# Editing a minibinder against a CBS domain-containing protein

The target is a CBS domain-containing protein from the TACK group.

Target sequence: MLRIIDIAVREVKTIEEEETVMKAADIMSQYNIGCLVVTKDGKPTGIITERDLLKRVIVPCLDPRTTKVSKVMSKPLIYGDPDMDLVYAAKFMINHNIKRLPIIDNGKLVGIVTFTDILRTLPEVVKNLEDLLVIGKLHPRFKKLLRR

Starting binder: SSEENLEKIAKSLIEILREEGAKIDEINFDDEEELKKQLKKELEKNGFTEEEMQFVLFLFSLDDFRKTAAKVAKRLN

Modelled complex:
Amino acid sequence: MLRIIDIAVREVKTIEEEETVMKAADIMSQYNIGCLVVTKDGKPTGIITERDLLKRVIVPCLDPRTTKVSKVMSKPLIYGDPDMDLVYAAKFMINHNIKRLPIIDNGKLVGIVTFTDILRTLPEVVKNLEDLLVIGKLHPRFKKLLRR
Amino acid sequence: SSEENLEKIAKSLIEILREEGAKIDEINFDDEEELKKQLKKELEKNGFTEEEMQFVLFLFSLDDFRKTAAKVAKRLN
């Protein structure tokens, strides 16, 4: 059984809540990444994405030089434990409508997994996802996604 | 390979949608919001449940999946 930690990206870029959204944008641009885990005194508290910057900074014309990350970040942080099963994680992320799942172990950020990464791994867990889809009353027509 | 898995899922989903009568050939895969709106209408018209629609719409909200699905749909035509 594969766990989310087994496929996670371990180098997760972070930003403190008190930093500006300009700095968040600088980090995203510098590292060519679309999200940062937000921390308070080093502890994960939220997530900020390029979409958050567009919707919550640019569209309302907030000044990125003074607007704090804490004002526009997504909170509370939705996260998984390292031992979380990939199939369970996939359903969890669908139910919460999140594309990225930080992994927290004992209050510490240890990685991040994306839903696309889970999809790329799915044939190794096909049987388990099929069972979850049946329990969730998904139509039998989607069983074809899982058999190949 | 991991890209083959994504393509297999995309191919299977497109085939299922066509088999169920969803008219996906005119959907603009490059415009996420238009695609989701059109796809939601087709899924509702063809009797998909809310859970099935949530699953399909979530998959098409993923940039890499949507791009892969567009490539696969063009190749299948």

All structures and changes in binding described here were predicted by a computational model, not measured.

## Ser12Gln + Phe58Leu

The predicted effect of Ser12Gln + Phe58Leu was negative. In the starting binder, Ser12 in helix 1 touched the target's Leu145, while Phe58 in helix 3 lay against the target's Met93, Ile94, Asn97, Ile98 and Phe115. Leucine may have filled this largely nonpolar patch less well, but the variant could not be placed reliably.

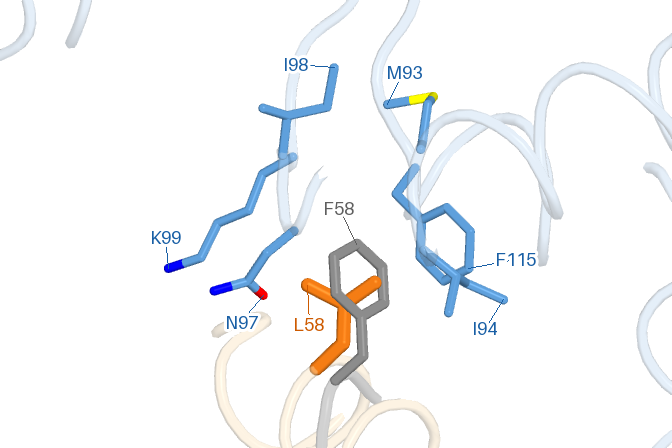
Phe58Leu near the target's Met93, Ile94 and Phe115, with the old side chain gray, the new one orange and target residues blue. The close-ups each come from a single predicted structure, whose polar contacts are dashed; the discussion ignores those that don't recur across predictions.

## Glu3Leu + Asn5Glu

Glu3Leu + Asn5Glu had a strongly negative predicted effect. Both binder positions in helix 1 had engaged the target's Arg120, Glu3 through a salt bridge and Asn5 through a hydrogen bond to its backbone. Leucine cannot pair with a charge, and glutamate lacks asparagine's side-chain donor. Either loss could have mattered, although no dependable pose emerged.

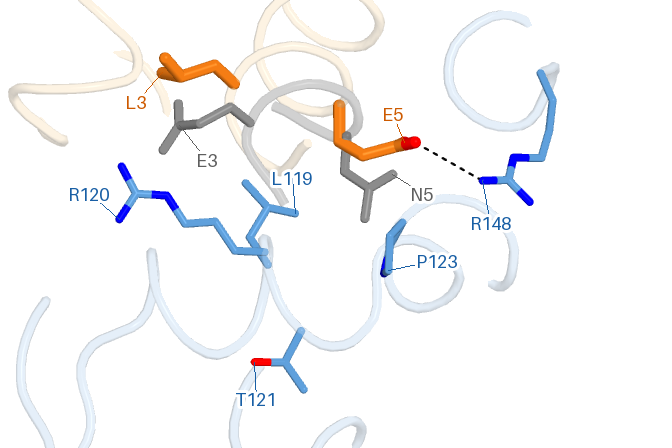
Asn5Glu and Glu3Leu near the target's Arg120 and Pro123.

## Ser12Asn + Val56Trp

For Ser12Asn + Val56Trp, the prediction was negative. The binder's Ser12 had touched the target's Leu145, and Val56 in helix 3 had rested on the target's Phe142. The larger replacements may have caused crowding, but the pose was too uncertain to tell.

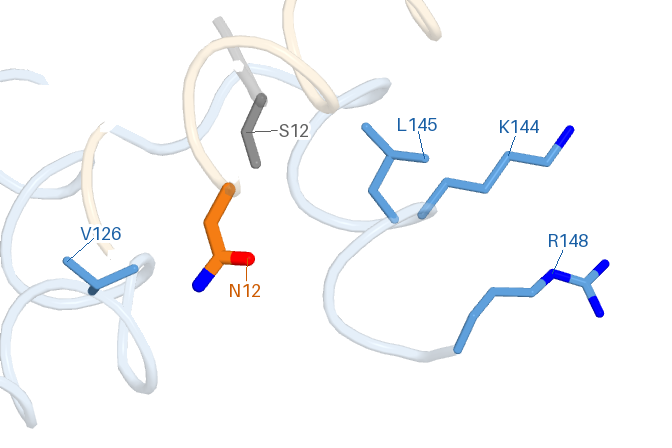
Ser12Asn near the target's Lys144, Leu145 and Arg148.

## Glu52Gln + Val56Ile

Glu52Gln + Val56Ile was predicted to be roughly neutral, and the starting design remained the current lead. In helix 3, Glu52 had packed against the target's Leu138 and Phe142 and hydrogen-bonded to its His139 backbone. In a shifted pose, Gln52 only grazed that region and Ile56 had no lasting contact. New packing between the binder's Phe55 and the target's Leu133 may have offset the losses.

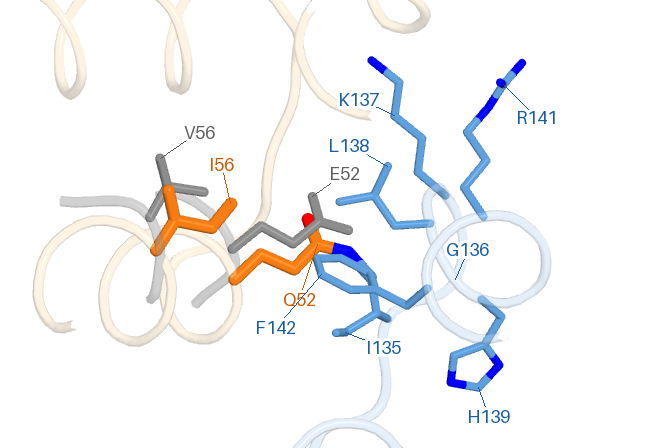
Glu52Gln and Val56Ile near the target's Lys137, Leu138 and Phe142.

## Ser12Glu + Glu52Gln

Ser12Glu + Glu52Gln gave a positive predicted effect and became the current lead. The binder shifted: position 12 left the target's Leu145 and only brushed its Glu130, while Gln52 hydrogen-bonded to the backbone of the target's Leu132. Glutamine can donate such a bond, but the same edit had appeared in the preceding neutral variant, so the gain could be assigned only to the pair.

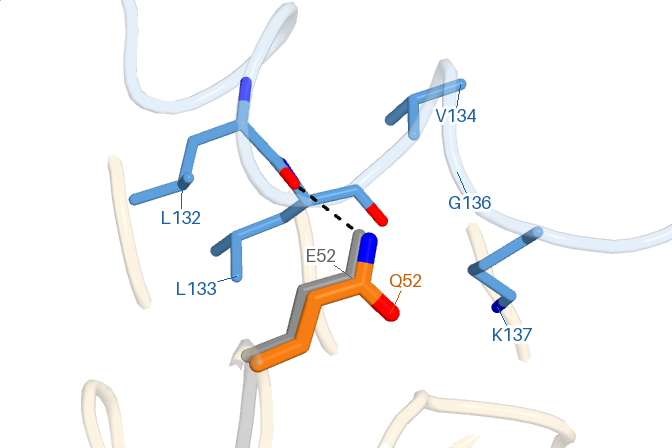
Glu52Gln near the target's Leu132 and Leu133, with the old binder laid onto the new pose.

## Glu3Trp + Glu12Ile

With Glu3Trp + Glu12Ile, the predicted effect was negative. Trp3 exchanged the salt bridge to the target's Arg120 for packing on that residue and Thr116. The pose moved, bringing the binder's Ile12 against the target's Phe142, Leu145 and Leu146, and the binder's Asn5 lost its hydrogen bond. The new hydrophobic contacts apparently did not repay the lost polar ones.

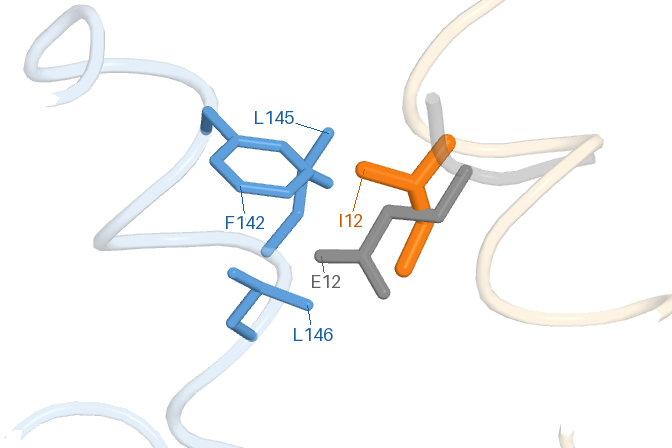
Glu12Ile near the target's Phe142, Leu145 and Leu146, with the old binder laid onto the new pose.

## Glu3Tyr + Asn46Asp

A large negative effect was predicted for Glu3Tyr + Asn46Asp. Tyr3 lay against the target's Arg120 but could not form a salt bridge. In binder helix 2, Asn46 had made a backbone hydrogen bond with the target's Lys137, whereas Asp46 kept no stable contact. Every replacement of Glu3 had accompanied a decline, suggesting that its charge mattered, though it was never edited alone.

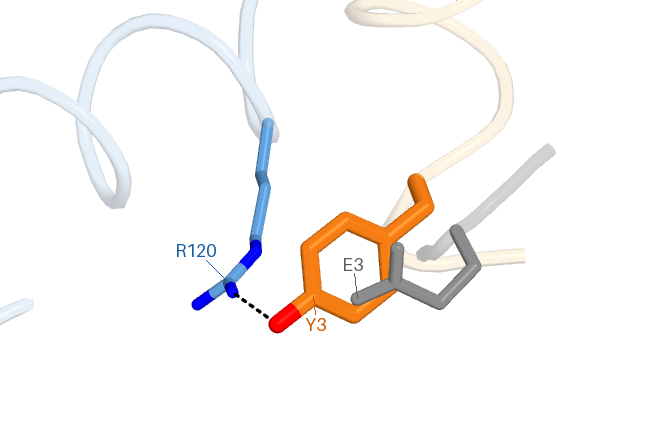
Glu3Tyr beside the target's Arg120, with the old binder laid onto the new pose.

## Ile9Ala + Glu20Gln

The prediction for Ile9Ala + Glu20Gln was positive, making this variant the current lead. In helix 1, Ile9 had touched the target's Leu119, Pro123 and Val126, of which Ala9 retained only Pro123. Gln20 loosened an earlier contact with the target's Lys137. However, the binder's Lys8, Glu12 and Phe58 gained packing on the target's Pro123, Val126 and Lys99, respectively. The small alanine may have let the helix settle more closely.

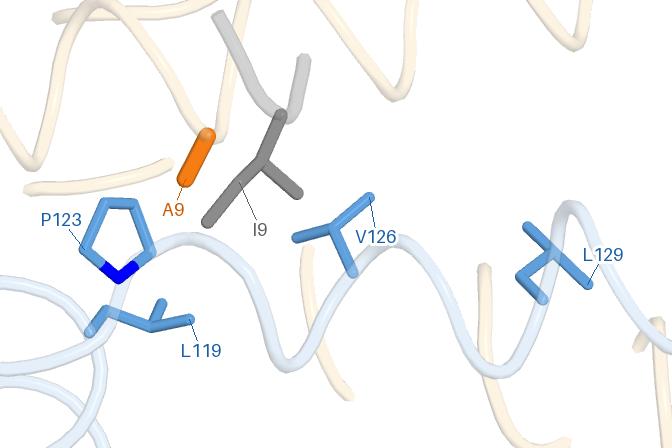
Ile9Ala near the target's Leu119, Pro123 and Val126.

## Leu13Lys + Ile16Ala

Leu13Lys + Ile16Ala proved strongly negative in the prediction. In helix 1, Leu13 had skimmed the target's Val126, and Ile16 had packed against its Glu130 and Leu133. Adding charge and removing nonpolar bulk could have disturbed the interface or the binder's own fold, but no trustworthy pose was obtained.

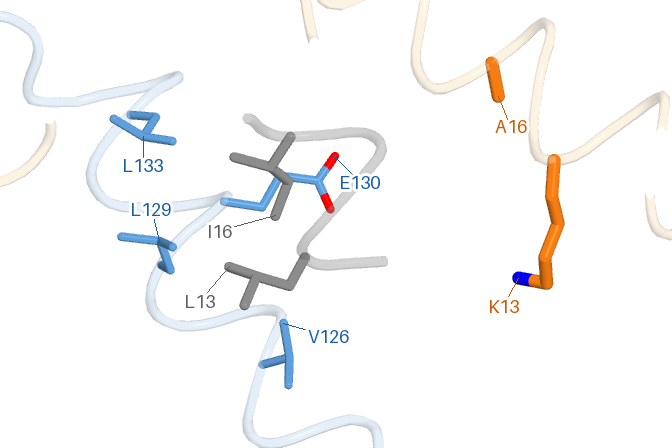
Leu13Lys and Ile16Ala near the target's Val126, Glu130 and Leu133, with the variant laid onto the earlier design's pose.

## Asn5Leu + Ile16Tyr

The modelled effect of Asn5Leu + Ile16Tyr was large and negative. Leu5 packed on the target's Arg120, Thr121 and Pro123 but lacked asparagine's hydrogen bond to the Arg120 backbone. Tyr16 lost isoleucine's packing on the target's Glu130 and Leu133. Helix 1 thus gave up a hold near each end, a plausible cause of the decline.

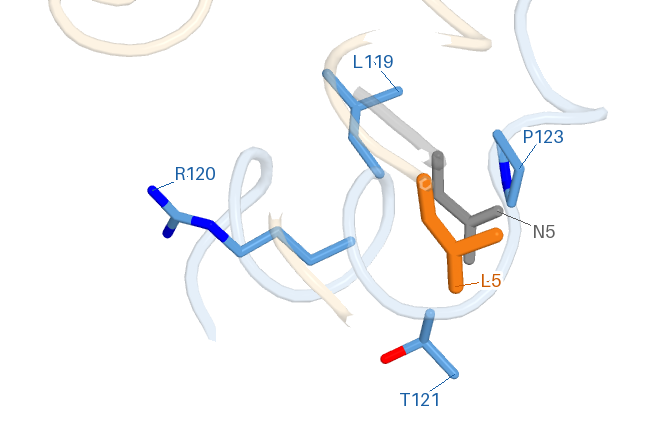
Asn5Leu near the target's Arg120, Thr121 and Pro123.

## Glu51Asp + Leu62Gln

Glu51Asp + Leu62Gln carried a negative predicted effect. Neither acid at position 51 in helix 3 touched the target consistently. In the following binder loop, Gln62 kept leucine's contacts with the target's Lys99 and Phe115 and added Thr116, while the binder's Phe58 lost Lys99. A polar amide probably suited the aromatic ring and lysine's aliphatic stem less well.

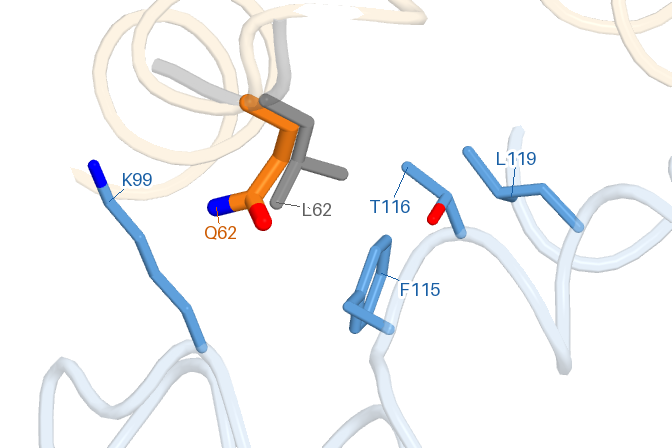
Leu62Gln near the target's Lys99, Phe115 and Thr116.

## Phe58Leu + Phe65Tyr

Phe58Leu + Phe65Tyr was also computed to have a negative effect. Leu58 still reached the target's Ile94, Asn97 and Phe115 but lost Met93, Ile98 and Lys99. In binder helix 4, Tyr65 rested on the target's Leu119 as phenylalanine had. Reduced coverage at position 58 seemed the likelier cause, though the added hydroxyl could have contributed.

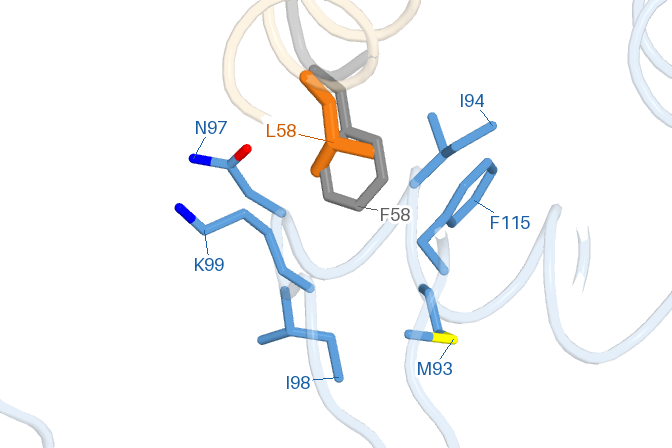
Phe58Leu near the target's Met93, Ile94, Ile98 and Phe115.

## Gln20Phe + Glu50Met

The predicted effect of Gln20Phe + Glu50Met was essentially nil, so the current lead was retained. Phe20 replaced a glancing contact with the target's Lys137 by packing on its Leu133 and Pro140. Position 50 in helix 3 stayed clear of the target. The contacts did not explain why the extra packing brought no gain.

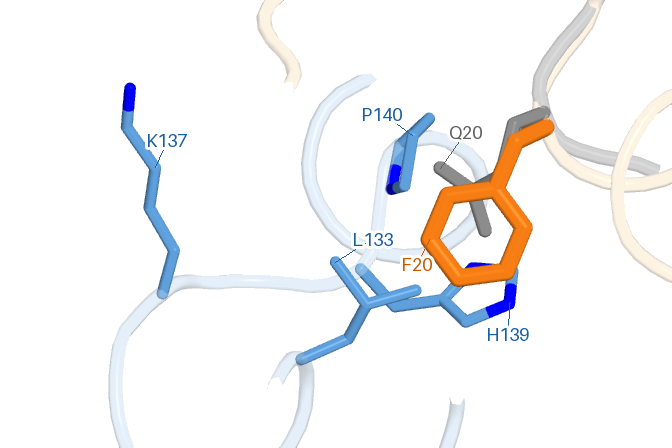
Gln20Phe near the target's Leu133, Lys137 and Pro140.

## Ile16Trp + Phe55Tyr

Ile16Trp + Phe55Tyr produced a large positive predicted effect and became the current lead. Trp16 kept contact with the target's Glu130 and reached Val134 in place of Leu133. In helix 3, Tyr55 preserved phenylalanine's packing on the target's Ile94 and Leu129, added Glu130 and Leu133, and hydrogen-bonded to the Val126 backbone. Tyrosine plausibly suited this site by combining a ring for nonpolar neighbours with a hydroxyl for the backbone, although the edits' shares were not separated.

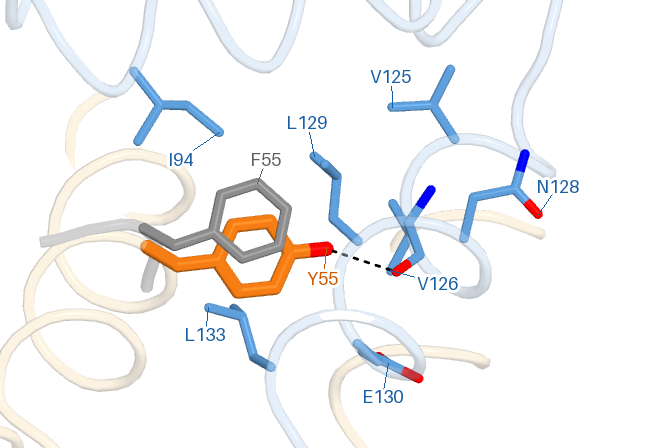
Phe55Tyr near the target's Ile94, Val126, Leu129 and Leu133.

## Gln54Leu + Tyr55Leu

The effect predicted for Gln54Leu + Tyr55Leu was negative. These helix 3 edits removed hydrogen bonds from Gln54 and Tyr55 to the backbones of the target's Ile94 and Val126, respectively. In a shifted pose, Leu54 met the target's Leu138, Phe142, Lys143 and Leu146, and Leu55 stayed near its Ile94, Leu129 and Leu133. Nonpolar packing again seemed a poor substitute for hydrogen bonds.

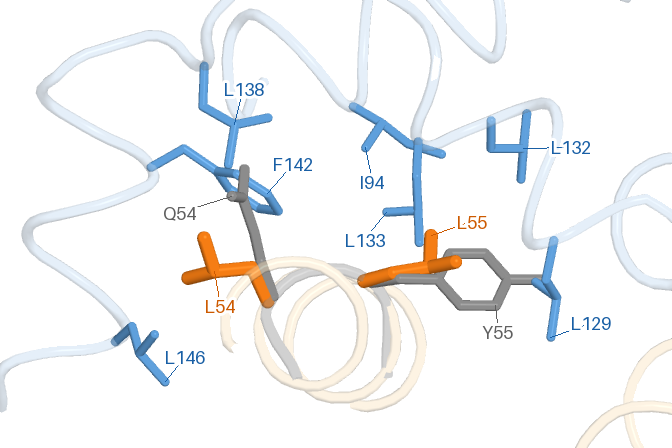
Tyr55Leu and Gln54Leu near the target's Ile94, Leu129 and Phe142, with the old binder laid onto the new pose.

## Phe58Met + Leu62His

For Phe58Met + Leu62His, the computed effect was strongly negative. Met58 lost the ring's contacts with the target's Met93, Asn97 and Ile98. His62, like glutamine earlier, placed a polar group against the target's Lys99, Phe115 and Thr116. Poorer nonpolar packing probably outweighed a new hydrogen bond between the binder's Asp64 and the target's Thr116.

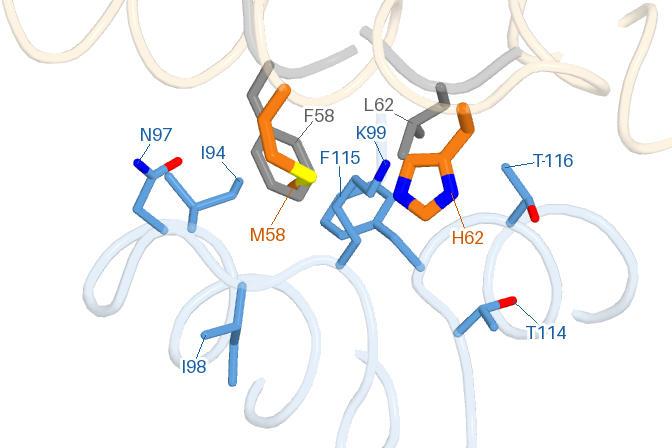
Phe58Met and Leu62His near the target's Ile94, Lys99 and Phe115.

## Met53Lys + Arg75Lys

Met53Lys + Arg75Lys was neutral in the prediction, or nearly so, and was not carried forward. Neither position, in binder helices 3 and 4, contacted the target persistently before or after. The binder's Gln52 lost its packing on the target's Lys137 at little apparent cost.

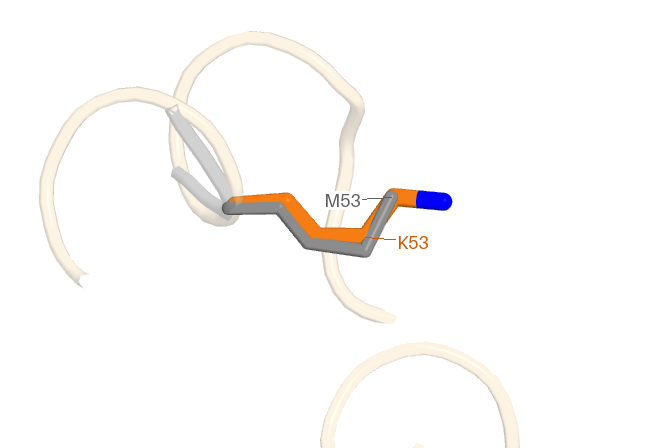
Met53Lys, with no target residue close enough to be drawn.

## The final design

The best design carried Ile9Ala + Ser12Glu + Ile16Trp + Glu20Gln + Glu52Gln + Phe55Tyr. Its predicted binding was far better than that of the starting design, and its interface was modelled with confidence.

Final binder: SSEENLEKAAKELIEWLREQGAKIDEINFDDEEELKKQLKKELEKNGFTEEQMQYVLFLFSLDDFRKTAAKVAKRLN

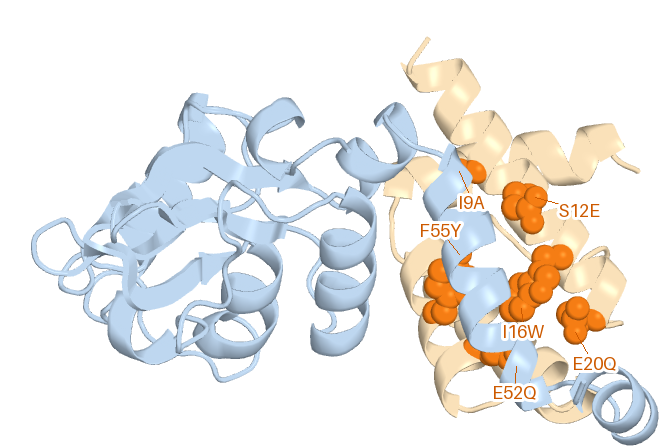
The final complex, with the target pale blue, the binder pale orange and side chains that differ from the start as orange spheres.

## What the target wants from a binder

Since the edits came in pairs, single-position preferences remain inferences. In helix 1, the predictions favored an acid at position 3 and asparagine at 5 to engage the target's Arg120, which also paired with the binder's Asp64. They favored a small residue at 9 against the target's Pro123, and tryptophan at 16 against its Glu130 and Val134. The binder's Glu12 was accepted despite lying near the like charge of the target's Glu130.

In and just after helix 3, they favored Phe58 and Leu62 for the target's patch around Ile94, Lys99 and Phe115. The binder's Gln52, Gln54 and Tyr55 supplied hydrogen bonds to the target's backbone at Leu133, Ile94 and Val126, respectively, with the tyrosine ring also covering its Leu129 and Leu133.

The predictions disfavored removing the charge at binder position 3, replacing the ring at 58, making 62 polar, or trading hydrogen bonds to the target's backbone for hydrophobic bulk.